# A minibinder on the nickel superoxide dismutase maturation protease

## The surface being covered

The target is the nickel-type superoxide dismutase maturation protease from *Streptomyces*, which trims the enzyme's precursor to its mature form. The binder, a 91-residue minibinder, covers a surface built mostly from exposed strands and the loops between them. Much of it is greasy, but acidic and basic side chains sit around the greasy part, and strand edges offer backbone groups for pairing. Structures and outcomes alike are computed: each verdict on binding is a prediction drawn from a score of the modelled interface, and nothing was measured.

Target sequence: MGEQGRETRAPFGIAEVTGRSMYPTLRHGDQLLVHHGAELRPGDVAVLRHPLQQDLLIVKRLAEHRAGGWWVLGDNPDGEVVDSRAFGPVPDELVLARVRARYRPMLPGRRRTPLYVASWAVSALRPVSTDRSVSRRLRAR

Starting binder sequence: QEYLSEEEKKRAKELEKKLRELAKEKGIKLFIQGIRSPKDYEELIRVLKEGEKFLTPGRYPLPNGVTIFVKPDGTVIVINPKLDSVTLPPQ

The two are predicted to dock like this:
């Protein structure tokens, strides 16, 4: 439940990831614990409105704050990510929430052997860490 | 989850190469979130080949929810929510 006695939006929410722009940090199908109104720092992972299509939400890593807003990058090393390299800095008002944790459901259609279930139980829920160096290295590729 | 066969993945890579070669030939800076469907690449190639309109700055929605943005400097950005988005449940 959200905060009691308030008419405002709850500080925490759930979001579901589609796509691979944050691989390996986040994968398609991950469910994210998002913290609305959290203080944002370089290296945090955040949910934001796409600056070119503001009814679309995306998740990216905040690399640094620049004039005009946050420079955001995807974690995926393939270089296929559309991020600030394409659309420039993201104004602060479009960055909505910090990602605190991700829950990774069991894959649909995968056999649920005891080994798979045990592996899943150990790793399904993890915090999402701030990372200032990994984003820079992924961008240089 | 991906629903593409290995053959479809290979074809998608071939089409991506063709699309990027076409963009280079036309002098277009092209940014694509890793589109994985051959059908999506074929549609983009068609639009790029036919499109004097494609070079005019603007927003060009396509079938199946893909949007093409052409920036004033001629840069083309492809947005596909099925390949890069998050979804919030209703509150």

In the starting design, binder strand 5 (residues 85 to 88) paired with target strands through backbone hydrogen bonds to Glu16, Thr18 and Leu57. Its Val86 was set among the target's Val17, Val47, Leu57, Ile58 and Val59. Binder strand 1 lay near the target's Glu80, Val82, Arg85 and Ala86, while strands 3 and 4 covered Leu52 and its neighbors.

## The loop before strand 5 and the tail after it

The first step combined Glu2Gln and Pro81His. Binder Glu2 had no steady contact with the target, and Pro81 rested against target Leu56. The pair scored level with the starting design, which was kept. His81 still covered Leu56, and binder Ile79 picked up target Val82. The preserved contact at 81 probably explains why so little changed.

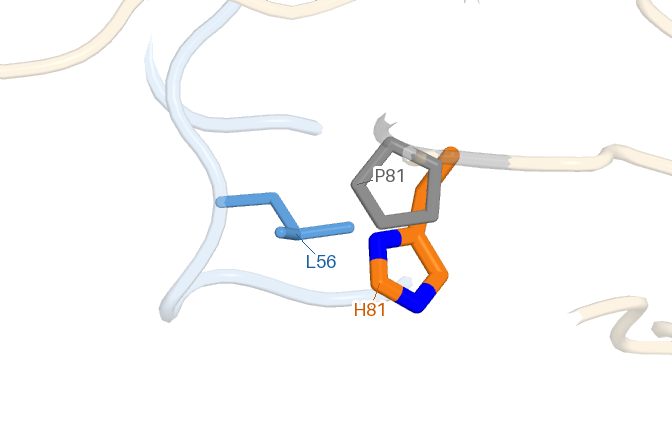
Close-up of Pro81His beside target Leu56, with the old side chain in gray, the new one in orange and the target's residues in blue. Throughout, dashed lines are the polar contacts of just the one model drawn; some don't hold up in repeat predictions, and the text doesn't count them.

Next came Asp84Glu with Pro89Val. Asp84 hydrogen-bonded to target Ser21 and formed a salt bridge with Lys60, while Pro89 only grazed Ile14. The double replacement came out ahead in the prediction, and both changes were carried forward. Glu84 kept its predecessor's bonds and added side-chain hydrogen bonds to the backbone of Arg20 and Ser21. Val89 gained a backbone-to-backbone hydrogen bond with Ile14 and lay against it. The added contacts likely account for the gain, but the step can't divide credit between the two positions.

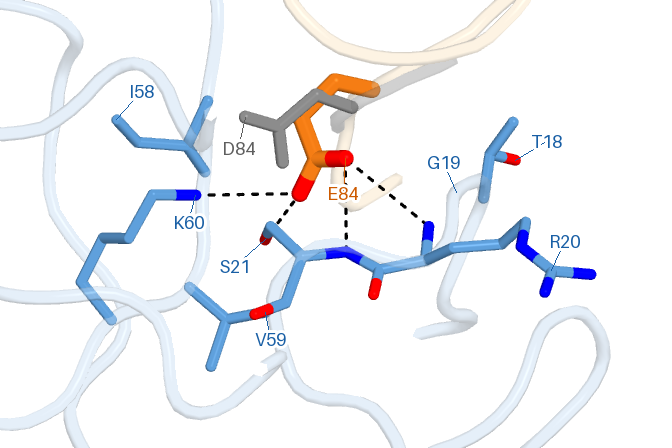
Close-up of Asp84Glu, with target residues Thr18, Gly19, Arg20, Ser21, Ile58, Val59 and Lys60.

## The aromatic on strand 1 and the charges nearby

Phe31Ile was tried alone. Phe31 lay against the target's Arg85 and Ala86. The replacement scored far below the best design so far and was dropped. Ile31 touched Ala86 but no longer Arg85, while binder Val89 gained a contact with Ala15. The smaller, non-aromatic side chain probably covers too little here.

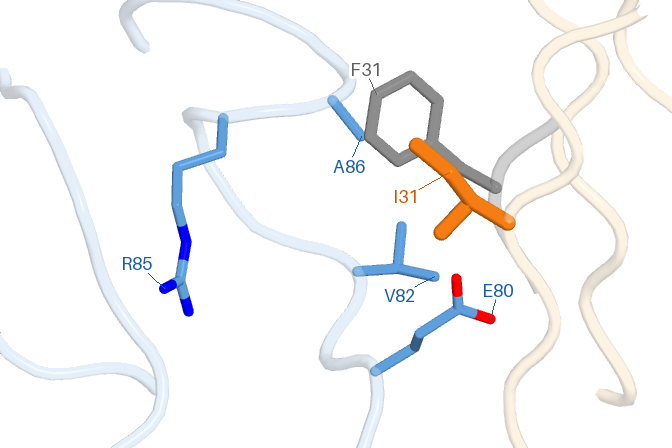
Close-up of Phe31Ile, with target residues Glu80, Val82, Arg85 and Ala86.

The following step joined Ile32Arg to Glu84Ile. Ile32 had only slight contact with target Glu80 and Val82; Glu84 held the bonds to Arg20, Ser21 and Lys60. By the score the result was neither superior nor inferior, so the best design so far stayed. Arg32 formed a salt bridge with Glu80, whereas Ile84 gave up its predecessor's polar bonds and turned to Leu56. Binder Ile77 and Ile79 gained Val82, and Val86 lost Val47. Perhaps the new charge pair offset the lost ones, though the two effects were never separated.

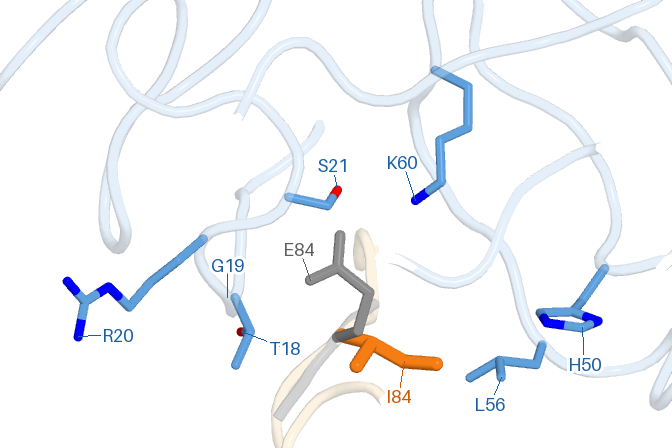
Close-up of Glu84Ile, with target residues Thr18, Gly19, Arg20, Ser21, His50, Leu56 and Lys60.

## Strand 3, strand 5 and the greasy patch

Phe69Ile and Val89Arg were then made together. Phe69 covered target Leu52, and Val89 held Ile14 through backbone and side chain. The pair came out behind in the prediction and was not kept. Yet Ile69 still met Leu52, and Arg89 preserved both contacts with Ile14. Elsewhere, Lys71 gained Leu52, Glu84 gained Gly19, and Ile77 lost Leu52. These contacts do not clearly explain the drop.

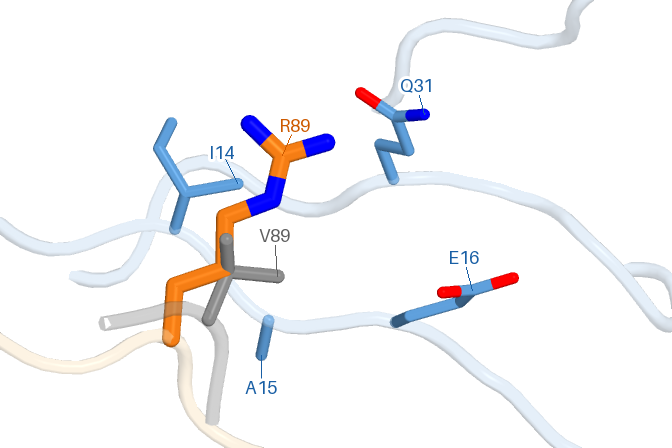
Close-up of Val89Arg, with target residues Ile14, Ala15, Glu16 and Gln31.

Glu84Asn and Val86Trp formed the next step. Glu84 had its polar bonds to Arg20, Ser21 and Lys60; Val86 filled a greasy spot among Val47, Leu57, Ile58 and Val59 and paired with Leu57 through its backbone. The combination was expected to reduce affinity greatly, and neither change was retained. The model could not place either new side chain reliably, so there are no new contacts to read. Tryptophan may simply be too large for the space valine filled, but the loss of charge at 84 could also have contributed.

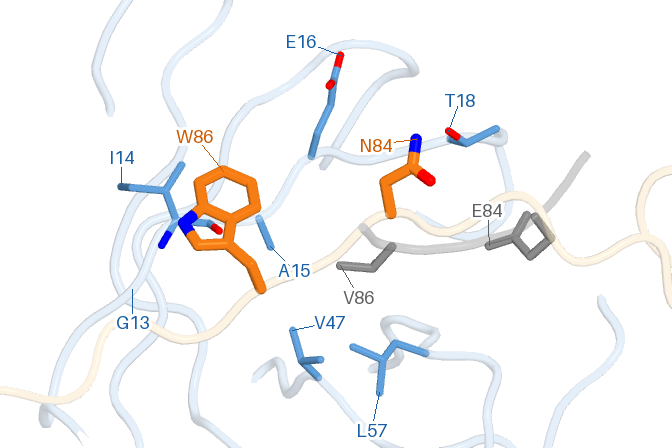
Close-up of Val86Trp and Glu84Asn laid onto the earlier design's pose, with target residues Gly13, Ile14, Ala15, Glu16, Thr18, Val47 and Leu57.

Val86Ser tested that strand position by itself, against the same valine contacts. It fell far below the best design so far, and valine stayed. Ser86 only skimmed Val17, Leu57, Ile58 and Val59, and the backbone bond to Leu57 was gone. Binder Ile77 lost Leu52, and Glu84 lost its salt bridge with Lys60. A small polar side chain is probably a poor match for this greasy patch.

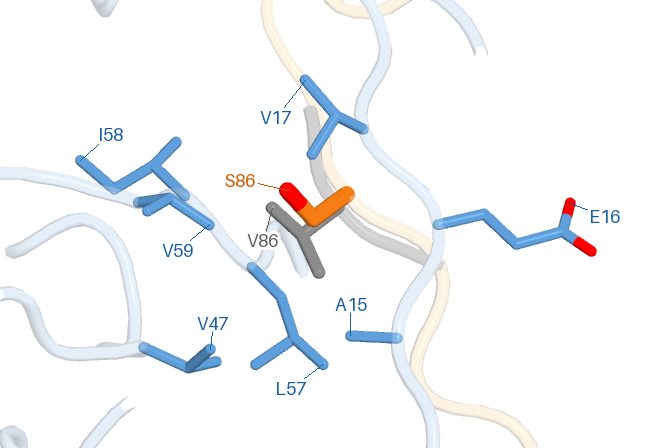
Close-up of Val86Ser, with target residues Ala15, Glu16, Val17, Val47, Leu57, Ile58 and Val59.

## Strand 1 facing the valines, and strand 3

Here Gln33Glu was paired with Phe69Leu. Gln33 lay along target Val81 and Val82 and bonded through its side chain to the backbone of Val82; Phe69 covered Leu52. This step scored above the best design so far, and both replacements were carried forward. Glu33 reproduced glutamine's contacts, and Leu69 stayed on Leu52. Lys71 also reached Leu52, and Glu84 reached Gly19 but lost its salt bridge with Lys60. Ile77 exchanged Leu52 for Val82, and Ile79 let go of His50. The mixed gains and losses don't show where the improvement came from.

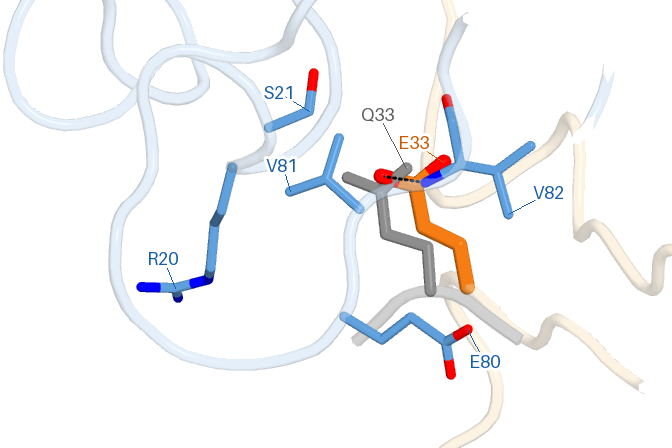
Close-up of Gln33Glu, with target residues Arg20, Ser21, Glu80, Val81 and Val82.

## Position 83, at the entrance to strand 5

Tyr60His and Leu83Pro were introduced together. Tyr60 had no steady contact with the target, and Leu83 brushed Thr18 and Gly19. The pair was far inferior by the score and was set aside. His60 also found no partner, while Pro83 moved onto Leu56. Val86 gained Val17, but Phe31 lost Arg85, and Glu33 lost both Val81 and its bond to the backbone of Val82. Those losses on strand 1 fit the fall, though the contacts do not show which replacement caused them.

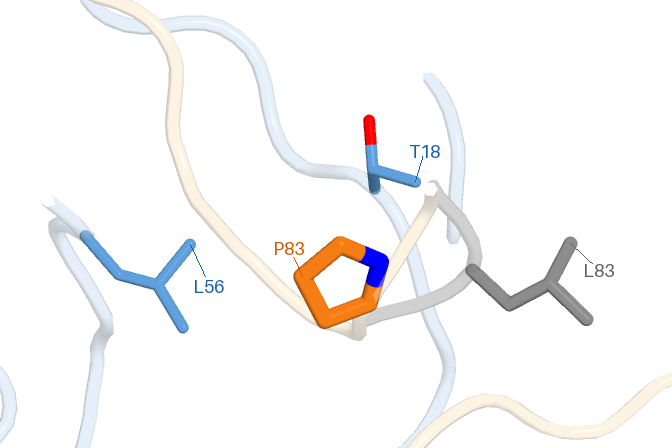
Close-up of Leu83Pro, with target residues Thr18 and Leu56.

Leu83Glu then changed the same position alone, starting from leucine's weak contact with Thr18 and Gly19. It was expected to enhance affinity, and Glu83 joined the best design so far. The residue now made a backbone-to-backbone hydrogen bond with Gly19. A charged side chain may suit this spot better than a greasy one with little to cover.

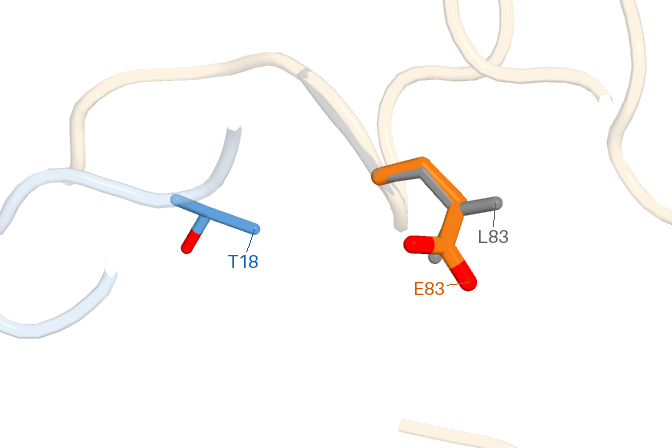
Close-up of Leu83Glu beside target Thr18.

## Strand 1 revisited

Glu33Tyr replaced the acid that lay along Val81 and Val82 and bonded to the backbone of Val82. It came out far behind in the prediction and was rejected. Tyr33 still touched Val82 but bonded instead to the backbone of Ser21. Ile79 regained His50, and Glu84 regained Lys60; against that, Ile32 lost its backbone hydrogen bond to Glu80, Ile77 lost Val82, and Glu84 lost Gly19. The bulk of the tyrosine ring probably fits poorly here.

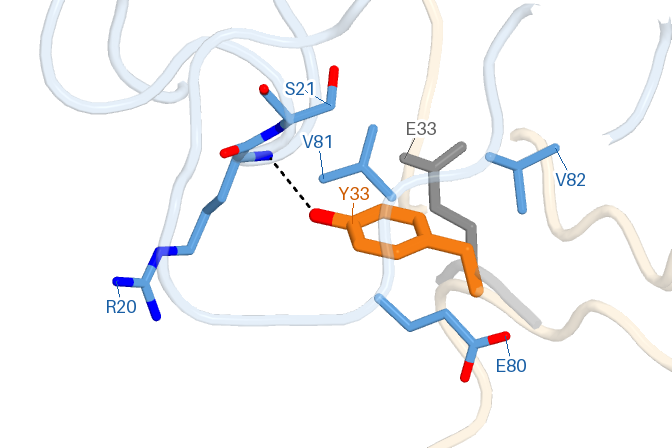
Close-up of Glu33Tyr, with target residues Arg20, Ser21, Glu80, Val81 and Val82.

Leu30Gln and Glu33Asp came next. Leu30 made only light contact with Glu80, and Glu33 had the valine contacts just described. Together they scored far below the best design so far, which was left unchanged. Gln30 had no steady contact, and Asp33 lost both valines and sat near the like-charged Glu80. Phe31 let go of Glu80, Arg85 and Ala86, although Ile32 gained Glu80 and Ala86, and Arg36 met Arg20. Aspartate is shorter than glutamate, which may be why it lost the Val82 bond.

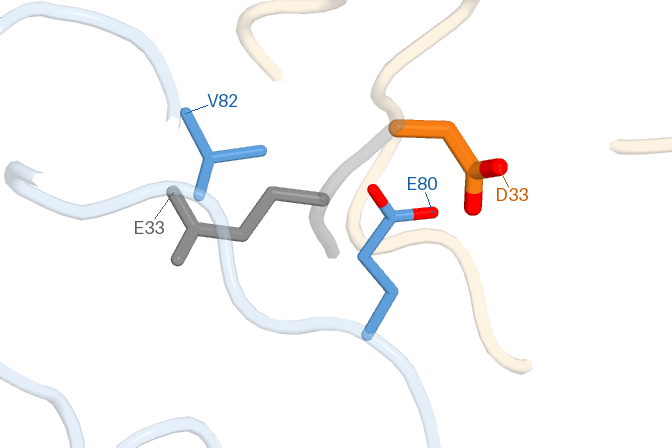
Close-up of Glu33Asp, with the old binder laid onto the new pose and target residues Glu80 and Val82.

Phe31Met returned to the aromatic, which by now touched Glu80, Arg85 and Ala86. The replacement was inferior by the score, and phenylalanine remained. Met31 kept Glu80 and Ala86 but lost Arg85, even as Glu84 regained its salt bridge with Lys60. Methionine is greasy but has no ring, and the ring may be what matters beside Arg85.

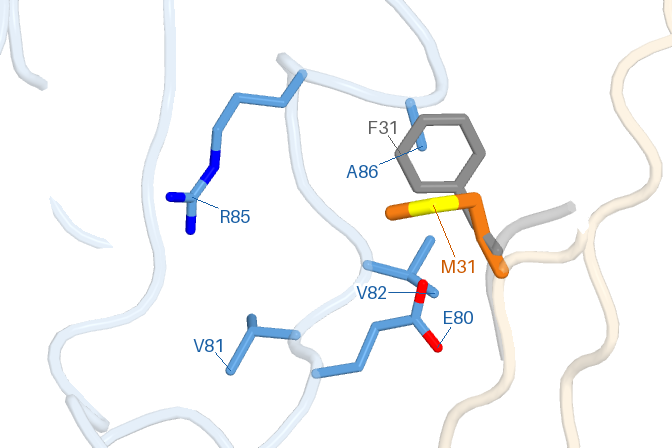
Close-up of Phe31Met, with target residues Glu80, Val81, Val82, Arg85 and Ala86.

## Both edges of the interface together

Ile32Leu was combined with Leu88Ala. Ile32 hydrogen-bonded through its backbone to Glu80, and Leu88 covered Leu57. The pair was expected to reduce affinity and was not adopted. Leu32 merely grazed Glu80 and Val82, and Ala88 had only faint contact with Ile14 and Ala15. Glu84 regained Lys60, but Phe31 lost Arg85, Glu33 lost Val81, and Ile77 lost Val82. Alanine is probably too small to cover Leu57, although the change at 32 may share the blame.

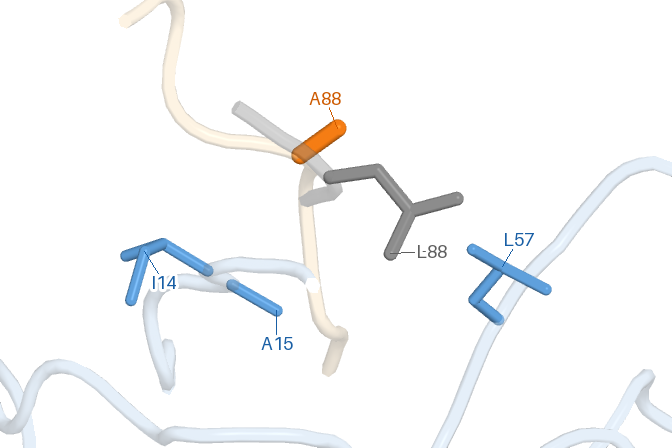
Close-up of Leu88Ala, with target residues Ile14, Ala15 and Leu57.

Glu33Gln and Glu83Met followed. Glu33 held Val81 and Val82, and Glu83 had its backbone bond to Gly19. This step scored below the best design so far, and both glutamates stayed. Gln33 kept every contact of the acid, but Met83 lost the bond and just skirted Thr18 and Gly19. The loss at 83 is the likelier cause, though the step does not isolate it.

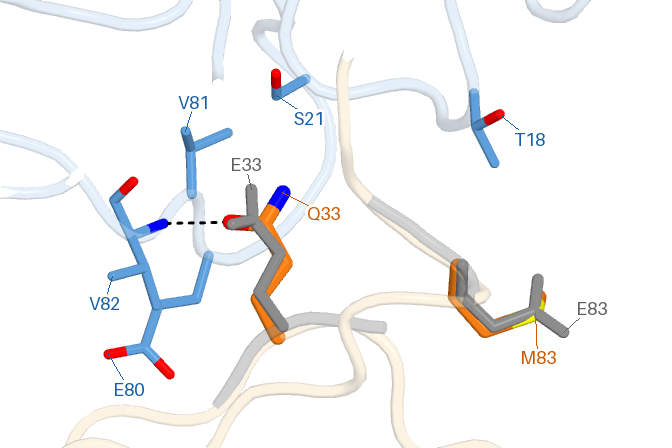
Close-up of Glu33Gln and Glu83Met, with target residues Thr18, Ser21, Glu80, Val81 and Val82.

Phe31Glu was then joined to Val89Lys. Phe31 covered Glu80, Arg85 and Ala86, and Val89 held Ile14. The result came out behind in the prediction, and neither was kept. Glu31 touched only Ala86. Lys89 preserved the Ile14 contacts and added a salt bridge with Glu16, while Ile32 lost its backbone bond to Glu80 and Ile77 lost Val82. The new charge pair probably could not make up for the lost aromatic surface.

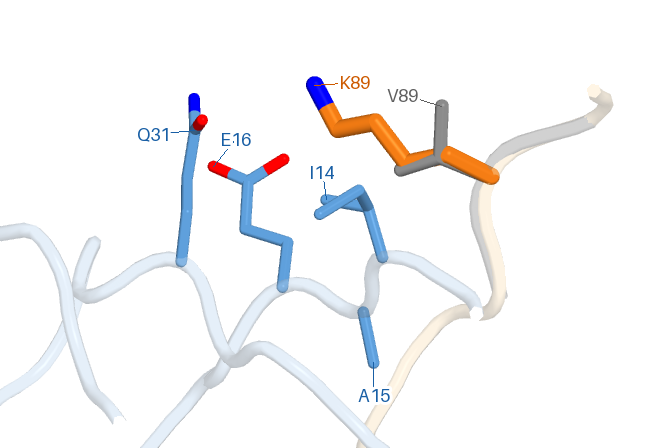
Close-up of Val89Lys, with target residues Ile14, Ala15, Glu16 and Gln31.

Leu69Ile with Val89Arg changed the residues covering Leu52 and Ile14. The score barely moved, so the best design so far was retained. Ile69 stayed on Leu52; Arg89 kept Ile14 and formed a salt bridge with Glu16, and Ile79 gained Gln53. With the main contacts intact, an even result is unsurprising, and the extra charge pair brought no visible benefit.

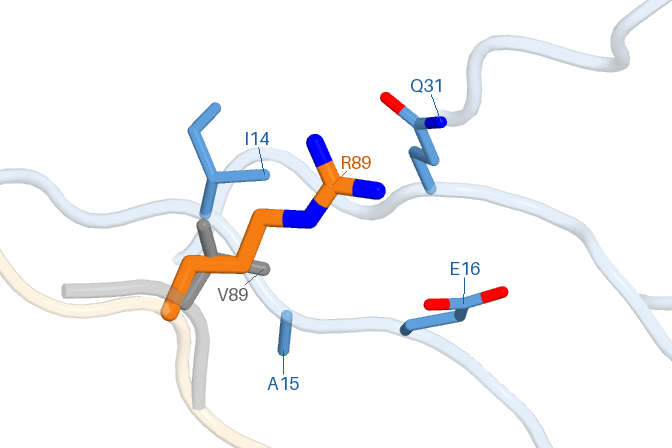
Close-up of Val89Arg, with target residues Ile14, Ala15, Glu16 and Gln31.

## The assembled interface

The overall best design carries Gln33Glu, Phe69Leu, Leu83Glu, Asp84Glu and Pro89Val. It scored far above the starting design, and its modelled interface is confident.

Final binder sequence: QEYLSEEEKKRAKELEKKLRELAKEKGIKLFIEGIRSPKDYEELIRVLKEGEKFLTPGRYPLPNGVTILVKPDGTVIVINPKEESVTLVPQ

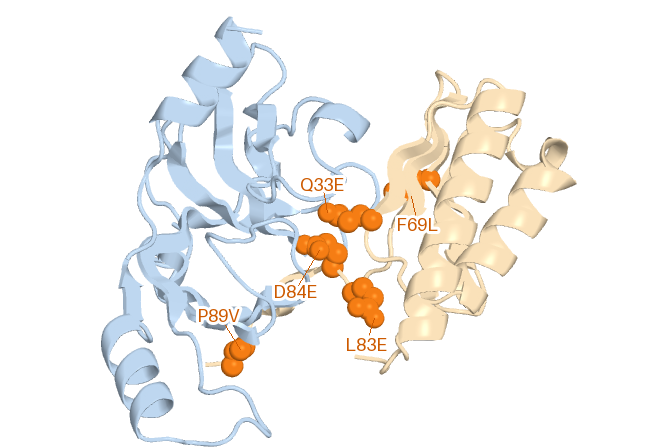
The whole final complex, with the target in pale blue, the binder in pale orange and the side chains that differ from the start as orange spheres.

## What this target wants from a binder

The predictions favor a binder that pairs its strand 5 with the target's strand edges and sets a medium-sized greasy side chain at position 86, among Val47, Leu57, Ile58 and Val59. Valine did this well; serine alone was far worse, and tryptophan failed in company with another change. Leucine at 88 appears useful over Leu57, but alanine was tested only alongside a second replacement.

Position 31 wants an aromatic beside Arg85 and Ala86. Isoleucine and methionine each fell behind on their own, and glutamate did so in a pair. Position 33 favors a side chain that reaches the backbone of Val82 without tyrosine's bulk. Glutamate and glutamine both made that contact, and which is better remains unsettled; aspartate lost it in a paired step.

At 83, glutamate beat leucine directly, while proline and methionine fared poorly in pairs. Glutamate at 84 bonds well to Arg20 and Ser21, but isoleucine there, paired with Ile32Arg, cost nothing overall, so the need is not proven. Position 69 wants a greasy residue over Leu52, with leucine and isoleucine hard to tell apart. At 89, valine suits Ile14; a basic residue can reach Glu16, but no step with one scored higher.

The changes to avoid are those that shrink or polarize the greasy contacts, crowd position 33, or trade the aromatic at 31 for a new charge.